# Editing a minibinder against FGFR1

The target is an Ig-like C2-type domain of human fibroblast growth factor receptor 1 (FGFR1).

Target sequence: PTLPEQAQPWGAPVEVESFLVHPGDLLQLRCRLRDDVQSINWLRDGVQLAESNRTRITGEEVEVQDSVPADSGLYACVTSSPSGSDTTYFSVNVS

Starting binder: HHHSSKSDEAIERTKFQFLAVMEEMTRNMAREFRRDSGLKGEVLEELKNQLRIIRRFMRLNRFSAELRRMAQELKRRIRRLIREIQ

Predicted starting complex, target first:
Amino acid sequence: PTLPEQAQPWGAPVEVESFLVHPGDLLQLRCRLRDDVQSINWLRDGVQLAESNRTRITGEEVEVQDSVPADSGLYACVTSSPSGSDTTYFSVNVS
Amino acid sequence: HHHSSKSDEAIERTKFQFLAVMEEMTRNMAREFRRDSGLKGEVLEELKNQLRIIRRFMRLNRFSAELRRMAQELKRRIRRLIREIQ
Repeated sequence: PTLPEQAQPWGAPVEVESFLVHPGDLLQLRCRLRDDVQSINWLRDGVQLAESNRTRITGEEVEVQDSVPADSGLYACVTSSPSGSDTTYFSVNVS
Repeated sequence: HHHSSKSDEAIERTKFQFLAVMEEMTRNMAREFRRDSGLKGEVLEELKNQLRIIRRFMRLNRFSAELRRMAQELKRRIRRLIREIQ
């Protein structure tokens, strides 16, 4: 009755998707979106993910071309909307 | 500034969630190995990935004493599991 399940959407159970890829492969992560999403933020290992010559961020999707072991990490897609926020985690191992 | 602003508290909460996710991932790997020891190589590789993630997380983020203790304990648990499975 006083448990977190009455809690706000930001406290919902966390979804984690696992990716094991080989070096050189295209790493492609797609954020799950609600209808009213207003913003999307991508993180890796707790810090903002930045675009680079191999990494493209197009809102709901992150692509890392020619992946290397250094691209491994715990990625997160943080979405915000009027109804609340959501986070999806992606466990990536490039080996 | 040892006292947190509201934004610092939200960021700190996000870091606790990150560690909770990593903890669940570690437990899942232990369960997968227990369920099918033929997955030894895959489980070891994922545990090593998780260790790299925790190390990077600790290096890149500022920590309260509590958060650092949690991260260090998880790191030690992952290392222990790797040793036990090898």

Every structure and binding outcome here is a computational prediction, not a measurement.

## Round 1: E24H and N49H

The binder's Glu24, on helix 1, has no lasting target contact, while Asn49, on helix 2, grazes the target's Ser72, Val92 and Asn93. My guess from the predictions is that E24H and N49H strengthen binding greatly, and both enter the running best.

The binder resettles, with His49 hydrogen-bonding to the target's Ser91 and packing against Asn93; His24 only brushes target Pro13. A ring that both packs and hydrogen-bonds plausibly suits this polar strand, though neither edit is tested alone.

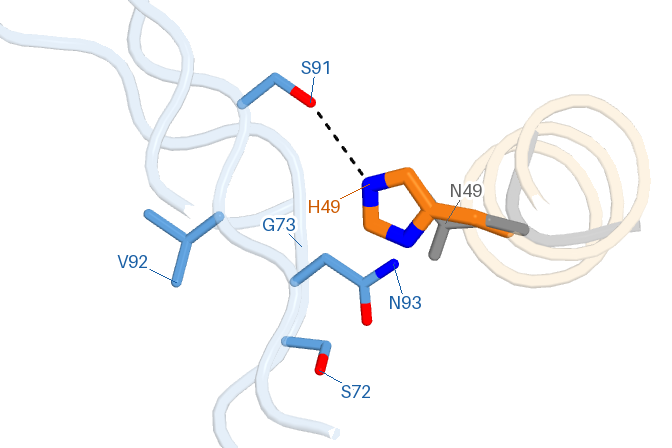
N49H beside target Ser72, Ser91, Val92 and Asn93, with the old binder laid onto the new pose (old side chain gray, new orange, target blue). Here and below, any dashes link polar atoms that lie close in one sampled model; some don't hold up in repeat predictions, and the text doesn't count them.

## Round 2: F18H and N61H

The binder's Phe18, on helix 1, lies against target Asp45 and Leu74; Asn61, in a loop, hydrogen-bonds to the Asp45 backbone and packs against Gly46. These edits render the modelled binder less sticky, and both are dropped.

The histidines keep those contacts, while binder Phe57 moves from Gly46 to Asp45. Histidine may be too polar to cover Leu74 well, but either edit could be responsible.

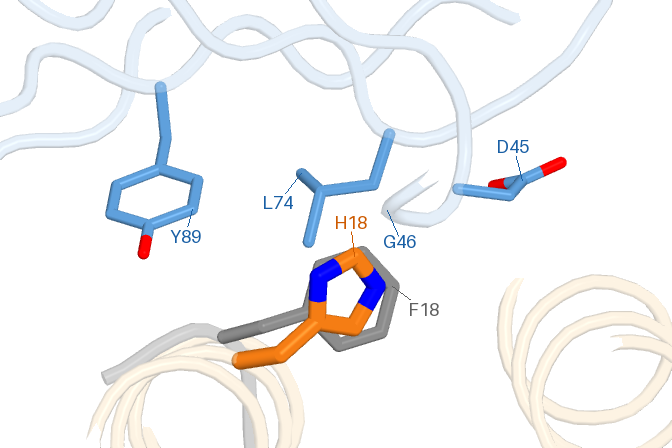
F18H with target Asp45, Gly46, Leu74 and Tyr89.

## Round 3: F18R and R27W

Again the binder's Phe18 changes, along with Arg27, which skims target Pro9. With both edits, the binder is predicted to hold the target far less firmly, so neither stays.

No reliable binding arrangement emerges. I suspect a charge sits poorly against the target's Leu74, although the bulky tryptophan may contribute.

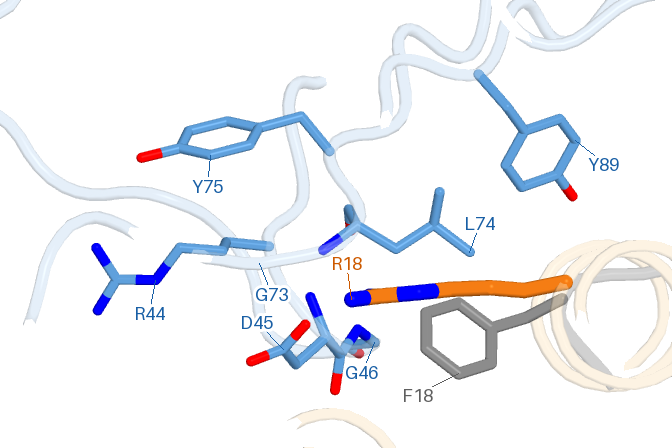
F18R laid onto the earlier design's pose, near target Asp45, Leu74 and Tyr89.

## Round 4: M22L

The binder's Met22, on helix 1, rests on target Leu74. Predicted binding with M22L improves, and the edit joins the running best.

Leu22 has no persistent target contact, so the contacts don't explain the gain. Perhaps the less flexible leucine steadies the helical bundle.

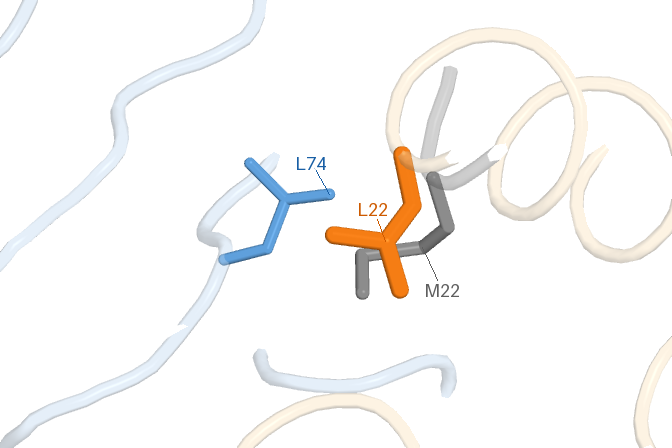
M22L beside target Leu74.

## Round 5: F18Y and R52S

The binder's Phe18 covers target Asp45 and Leu74, and Arg52, on helix 2, just reaches Asn93. I read the prediction for F18Y and R52S as leaving binding about unchanged; the running best stands.

In a shifted pose, Tyr18 hydrogen-bonds to the target backbone at Asp45, Gly46 and Leu74, and its packing extends to Ala76 and Tyr89. Ser52 loses touch. The new bonds may merely repay the cost of stripping water from the hydroxyl, or R52S may offset them.

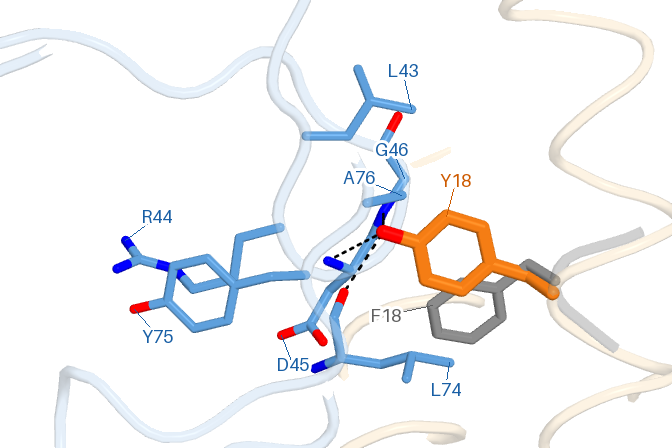
F18Y among target Asp45, Gly46, Leu74 and Ala76.

## Round 6: E9M and A20T

On binder helix 1, Glu9 makes no regular target contact, and Ala20 brushes target Trp10 and Gly11. The edits leave the modelled binder about as sticky as before, and are not kept.

Met9 stays unengaged, while Thr20 packs against Trp10 and Gly11 as the pose adjusts. Extra contact with this target loop apparently buys little.

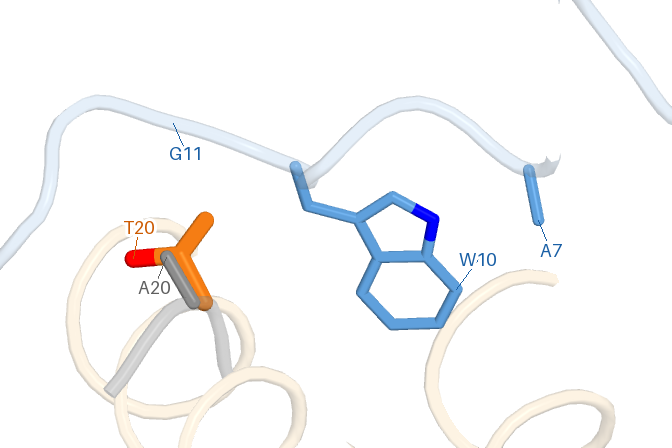
A20T near target Ala7, Trp10 and Gly11.

## Round 7: E23K and E66Y

The binder's Glu23 grazes target Trp10, and Glu66, on helix 3, has no settled contact. With E23K and E66Y, the binder is expected to hold about as firmly, and the running best is unchanged.

The pose moves, but neither new residue engages the target, probably because both lie outside the main interface.

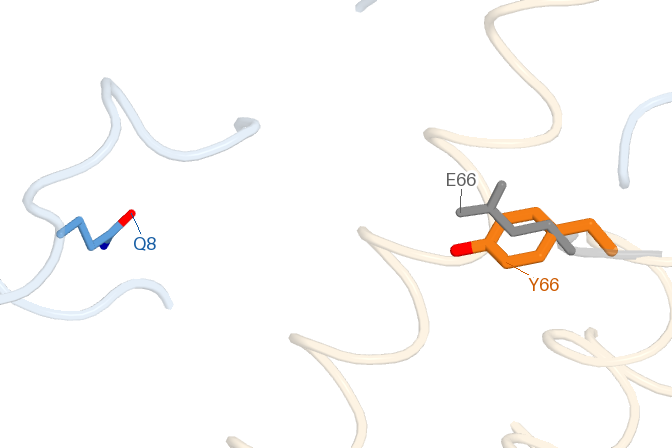
E66Y with target Gln8.

## Round 8: R52A and R56Y

The binder's Arg52 skims target Asn93. Arg56, one turn along helix 2, packs against Asp45, forms a salt bridge with it and hydrogen-bonds to the Ser72 backbone. Computed binding with these edits worsens sharply, and both are discarded.

The model finds no convincing placement. Losing the salt bridge is my likeliest explanation, since Arg52 was replaced in round 5 without evident cost.

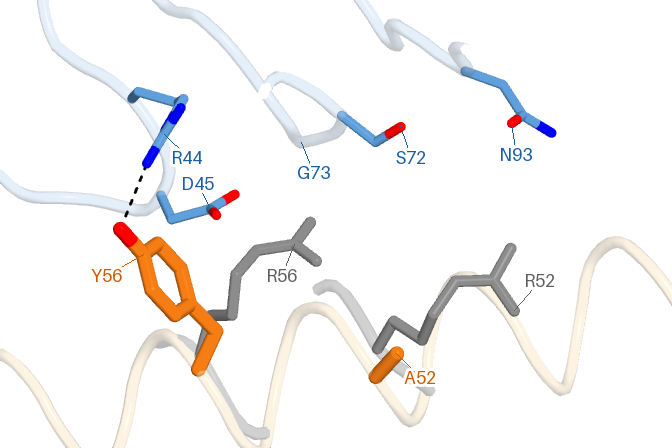
R56Y and R52A with target Asp45, Ser72 and Asn93.

## Round 9: K15R

The binder's Lys15, on helix 1, lightly touches target Gly46. My guess from the model is that K15R weakens binding, so lysine stays.

Arg15 touches Gly46 just as lightly, while binder Ile11 and Arg13 pick up target Gln48 and Ser85, respectively. These contacts don't account for the loss.

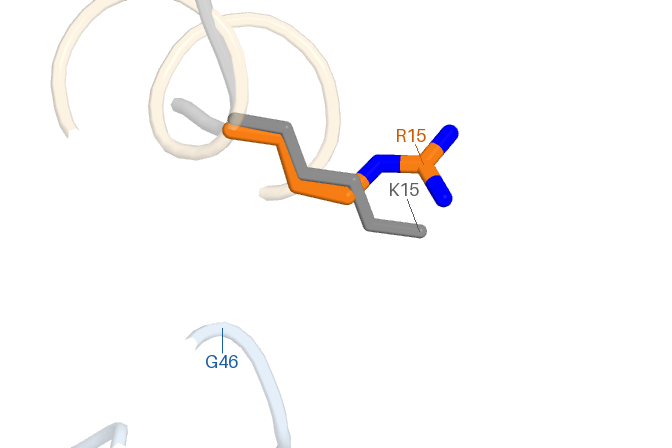
K15R beside target Gly46.

## Round 10: R56L

This edit alone replaces the binder's Arg56, the partner of target Asp45 and Ser72. R56L renders the binder much less sticky in the prediction, and is set aside.

Leu56 hardly reaches Asp45, and both the salt bridge and the backbone hydrogen bond disappear. Together with round 8, this suggests the site needs a long, positively charged hydrogen-bond donor.

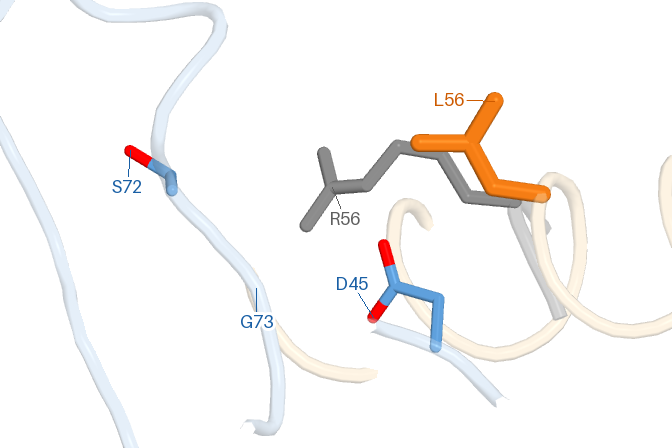
R56L with target Asp45, Ser72 and Gly73.

## Round 11: E23L and M25F

On binder helix 1, Glu23 brushes target Trp10 and Met25 packs against Val16. With E23L and M25F, the modelled binder holds far less firmly; neither carries forward.

Leu23 meets target Leu3, and Phe25 contacts Val16 and Ser91, but binder Asn61 stops packing against Gly46. The rigid ring may wedge the helix against the strands, though E23L could share the blame.

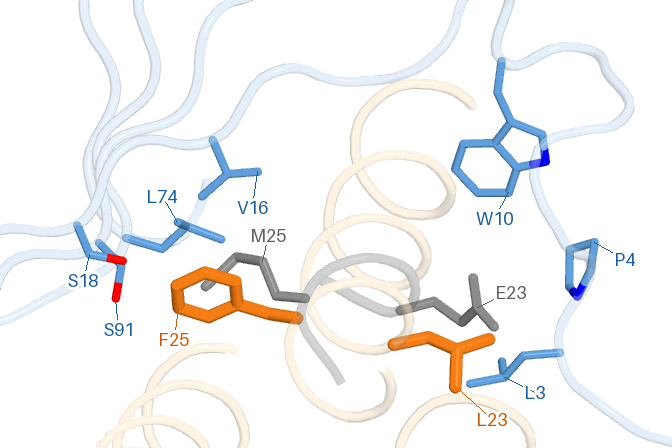
M25F and E23L with target Leu3, Trp10, Val16 and Ser91.

## Round 12: F16S and N61Q

The binder's Phe16 rests on target Gln6, while Asn61 hydrogen-bonds to the Asp45 backbone and lies against Gly46. Predicted binding with this pair worsens, and the running best stands.

Ser16 makes no lasting contact, and Gln61 bonds to the Gly46 backbone instead. The pose shifts, and binder Gln17 loses its hydrogen bond to target Tyr89. Glutamine may be too long here, or the lost ring may matter.

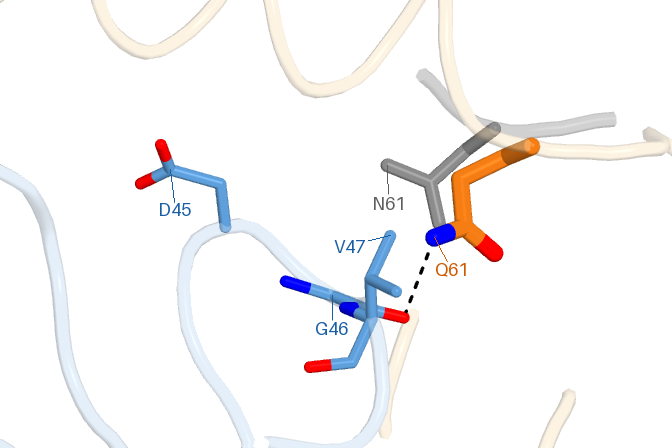
N61Q beside target Asp45, Gly46 and Val47.

## Round 13: T14D and A20R

On binder helix 1, Thr14 grazes target Leu43, Val78 and Tyr89, and Ala20 grazes Trp10 and Gly11. I take the prediction to mean that T14D and A20R strengthen binding, and both join the running best.

Neither new residue keeps a target contact. The binder resettles so that His24 packs against target Val14 and Met25 against Leu74, while Gln17 gives up its hydrogen bond to Tyr89. The benefit is probably indirect, through better hydrophobic seating, and cannot be assigned to either edit.

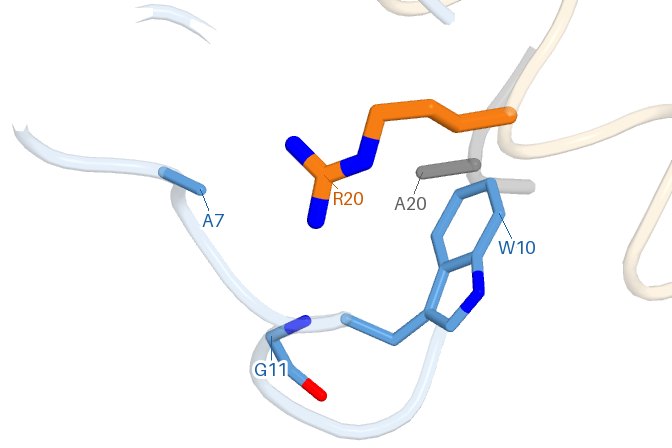
A20R near target Ala7, Trp10 and Gly11.

## Round 14: I53L

The binder's Ile53, on helix 2, sits on target Gly73 and Leu74. I53L makes the modelled binder less sticky, so isoleucine remains.

Leu53 keeps both partners, but the pose changes. Binder Val21 gains target contacts, while Met25 leaves Leu74 and Asn61 stops packing against Gly46. Isoleucine's branching near the backbone may set the spacing its neighbours need.

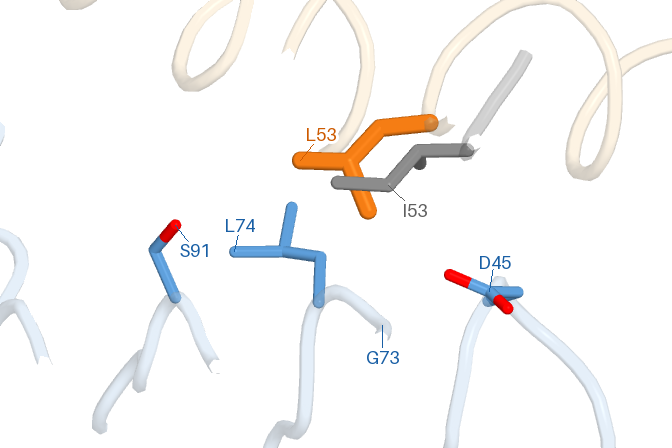
I53L with target Asp45, Gly73, Leu74 and Ser91.

## Round 15: F57R and R69Y

The binder's Phe57, on helix 2, lies against target Gly46; Arg69, on helix 3, has no stable contact. With these edits, the binder is computed to grip far less firmly, and both are dropped.

Tyr69 stays unengaged. Arg57 packs against Asp45 and Gly46 and bonds to the Asp45 backbone, but in the altered pose binder Asn61 loses its own bond there, Phe18 leaves Asp45 and Met25 leaves Leu74. A flat ring probably suits the exposed glycine better, though F57R is not tested alone.

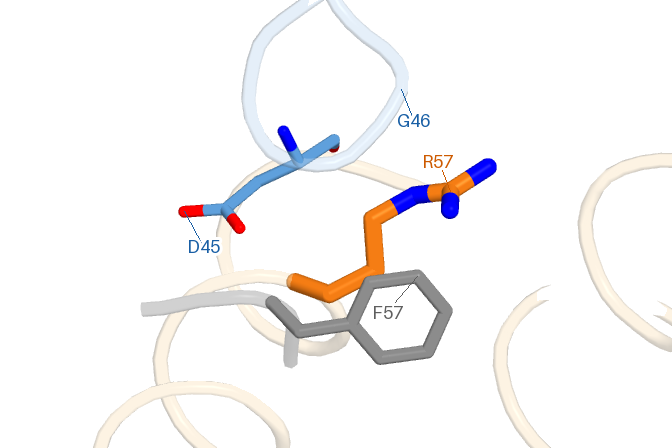
F57R against target Asp45 and Gly46.

## Round 16: S37P and I53L

The binder's Ser37 lies in a loop without regular target contact, and Ile53 rests on target Gly73 and Leu74. Predicted binding with S37P and I53L worsens greatly, and neither is kept.

Pro37 stays clear and Leu53 retains its partners, but the packing losses of round 14 recur, and binder His24 also leaves target Val14. Proline may compound the leucine's cost by constraining the loop.

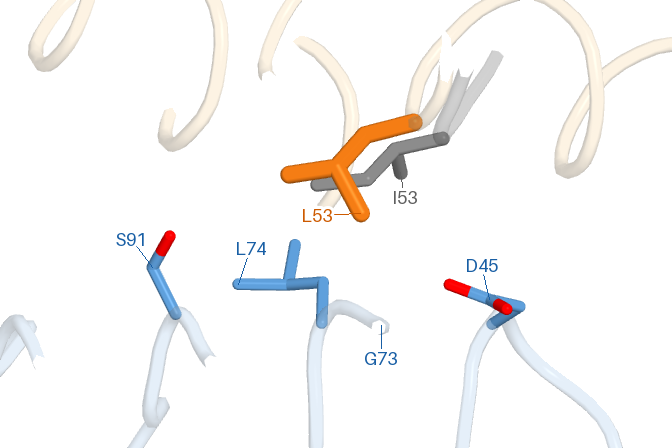
I53L with target Asp45, Gly73, Leu74 and Ser91.

## What this target wants

The best design comes from round 13 and carries T14D, A20R, M22L, E24H and N49H. It is predicted to bind far better than the start, with a confidently modelled interface.

Final binder: HHHSSKSDEAIERDKFQFLRVLEHMTRNMAREFRRDSGLKGEVLEELKHQLRIIRRFMRLNRFSAELRRMAQELKRRIRRLIREIQ

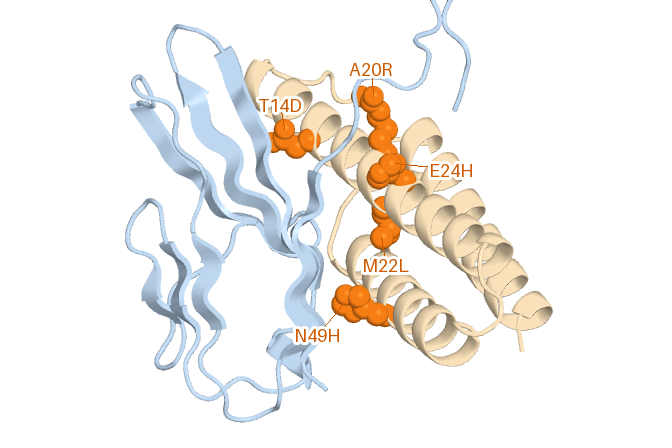
The final complex, with the target pale blue, the binder pale orange and side chains that differ from the start as orange spheres.

The predictions favor hydrophobic cover for the target's Leu74, from an uncharged aromatic ring at binder position 18, a flexible Met25 and a branched Ile53. Beside these, binder Gln17, Val21 and His24 cover the target's Tyr89 and Val14.

Around that core, they favor Arg56 for its salt bridge to target Asp45, Phe57 against Gly46, a short Asn61 bonding to the Asp45 backbone, and His49 reaching Ser91 and Asn93.

They argue most clearly against replacing the binder's Arg56, and also against I53L and K15R. Charge at binder positions 18 or 57 and a bulky ring at 25 look unfavorable, though only in paired edits. Added contacts alone do not ensure better predicted binding; how both helices sit on the target seems to matter more.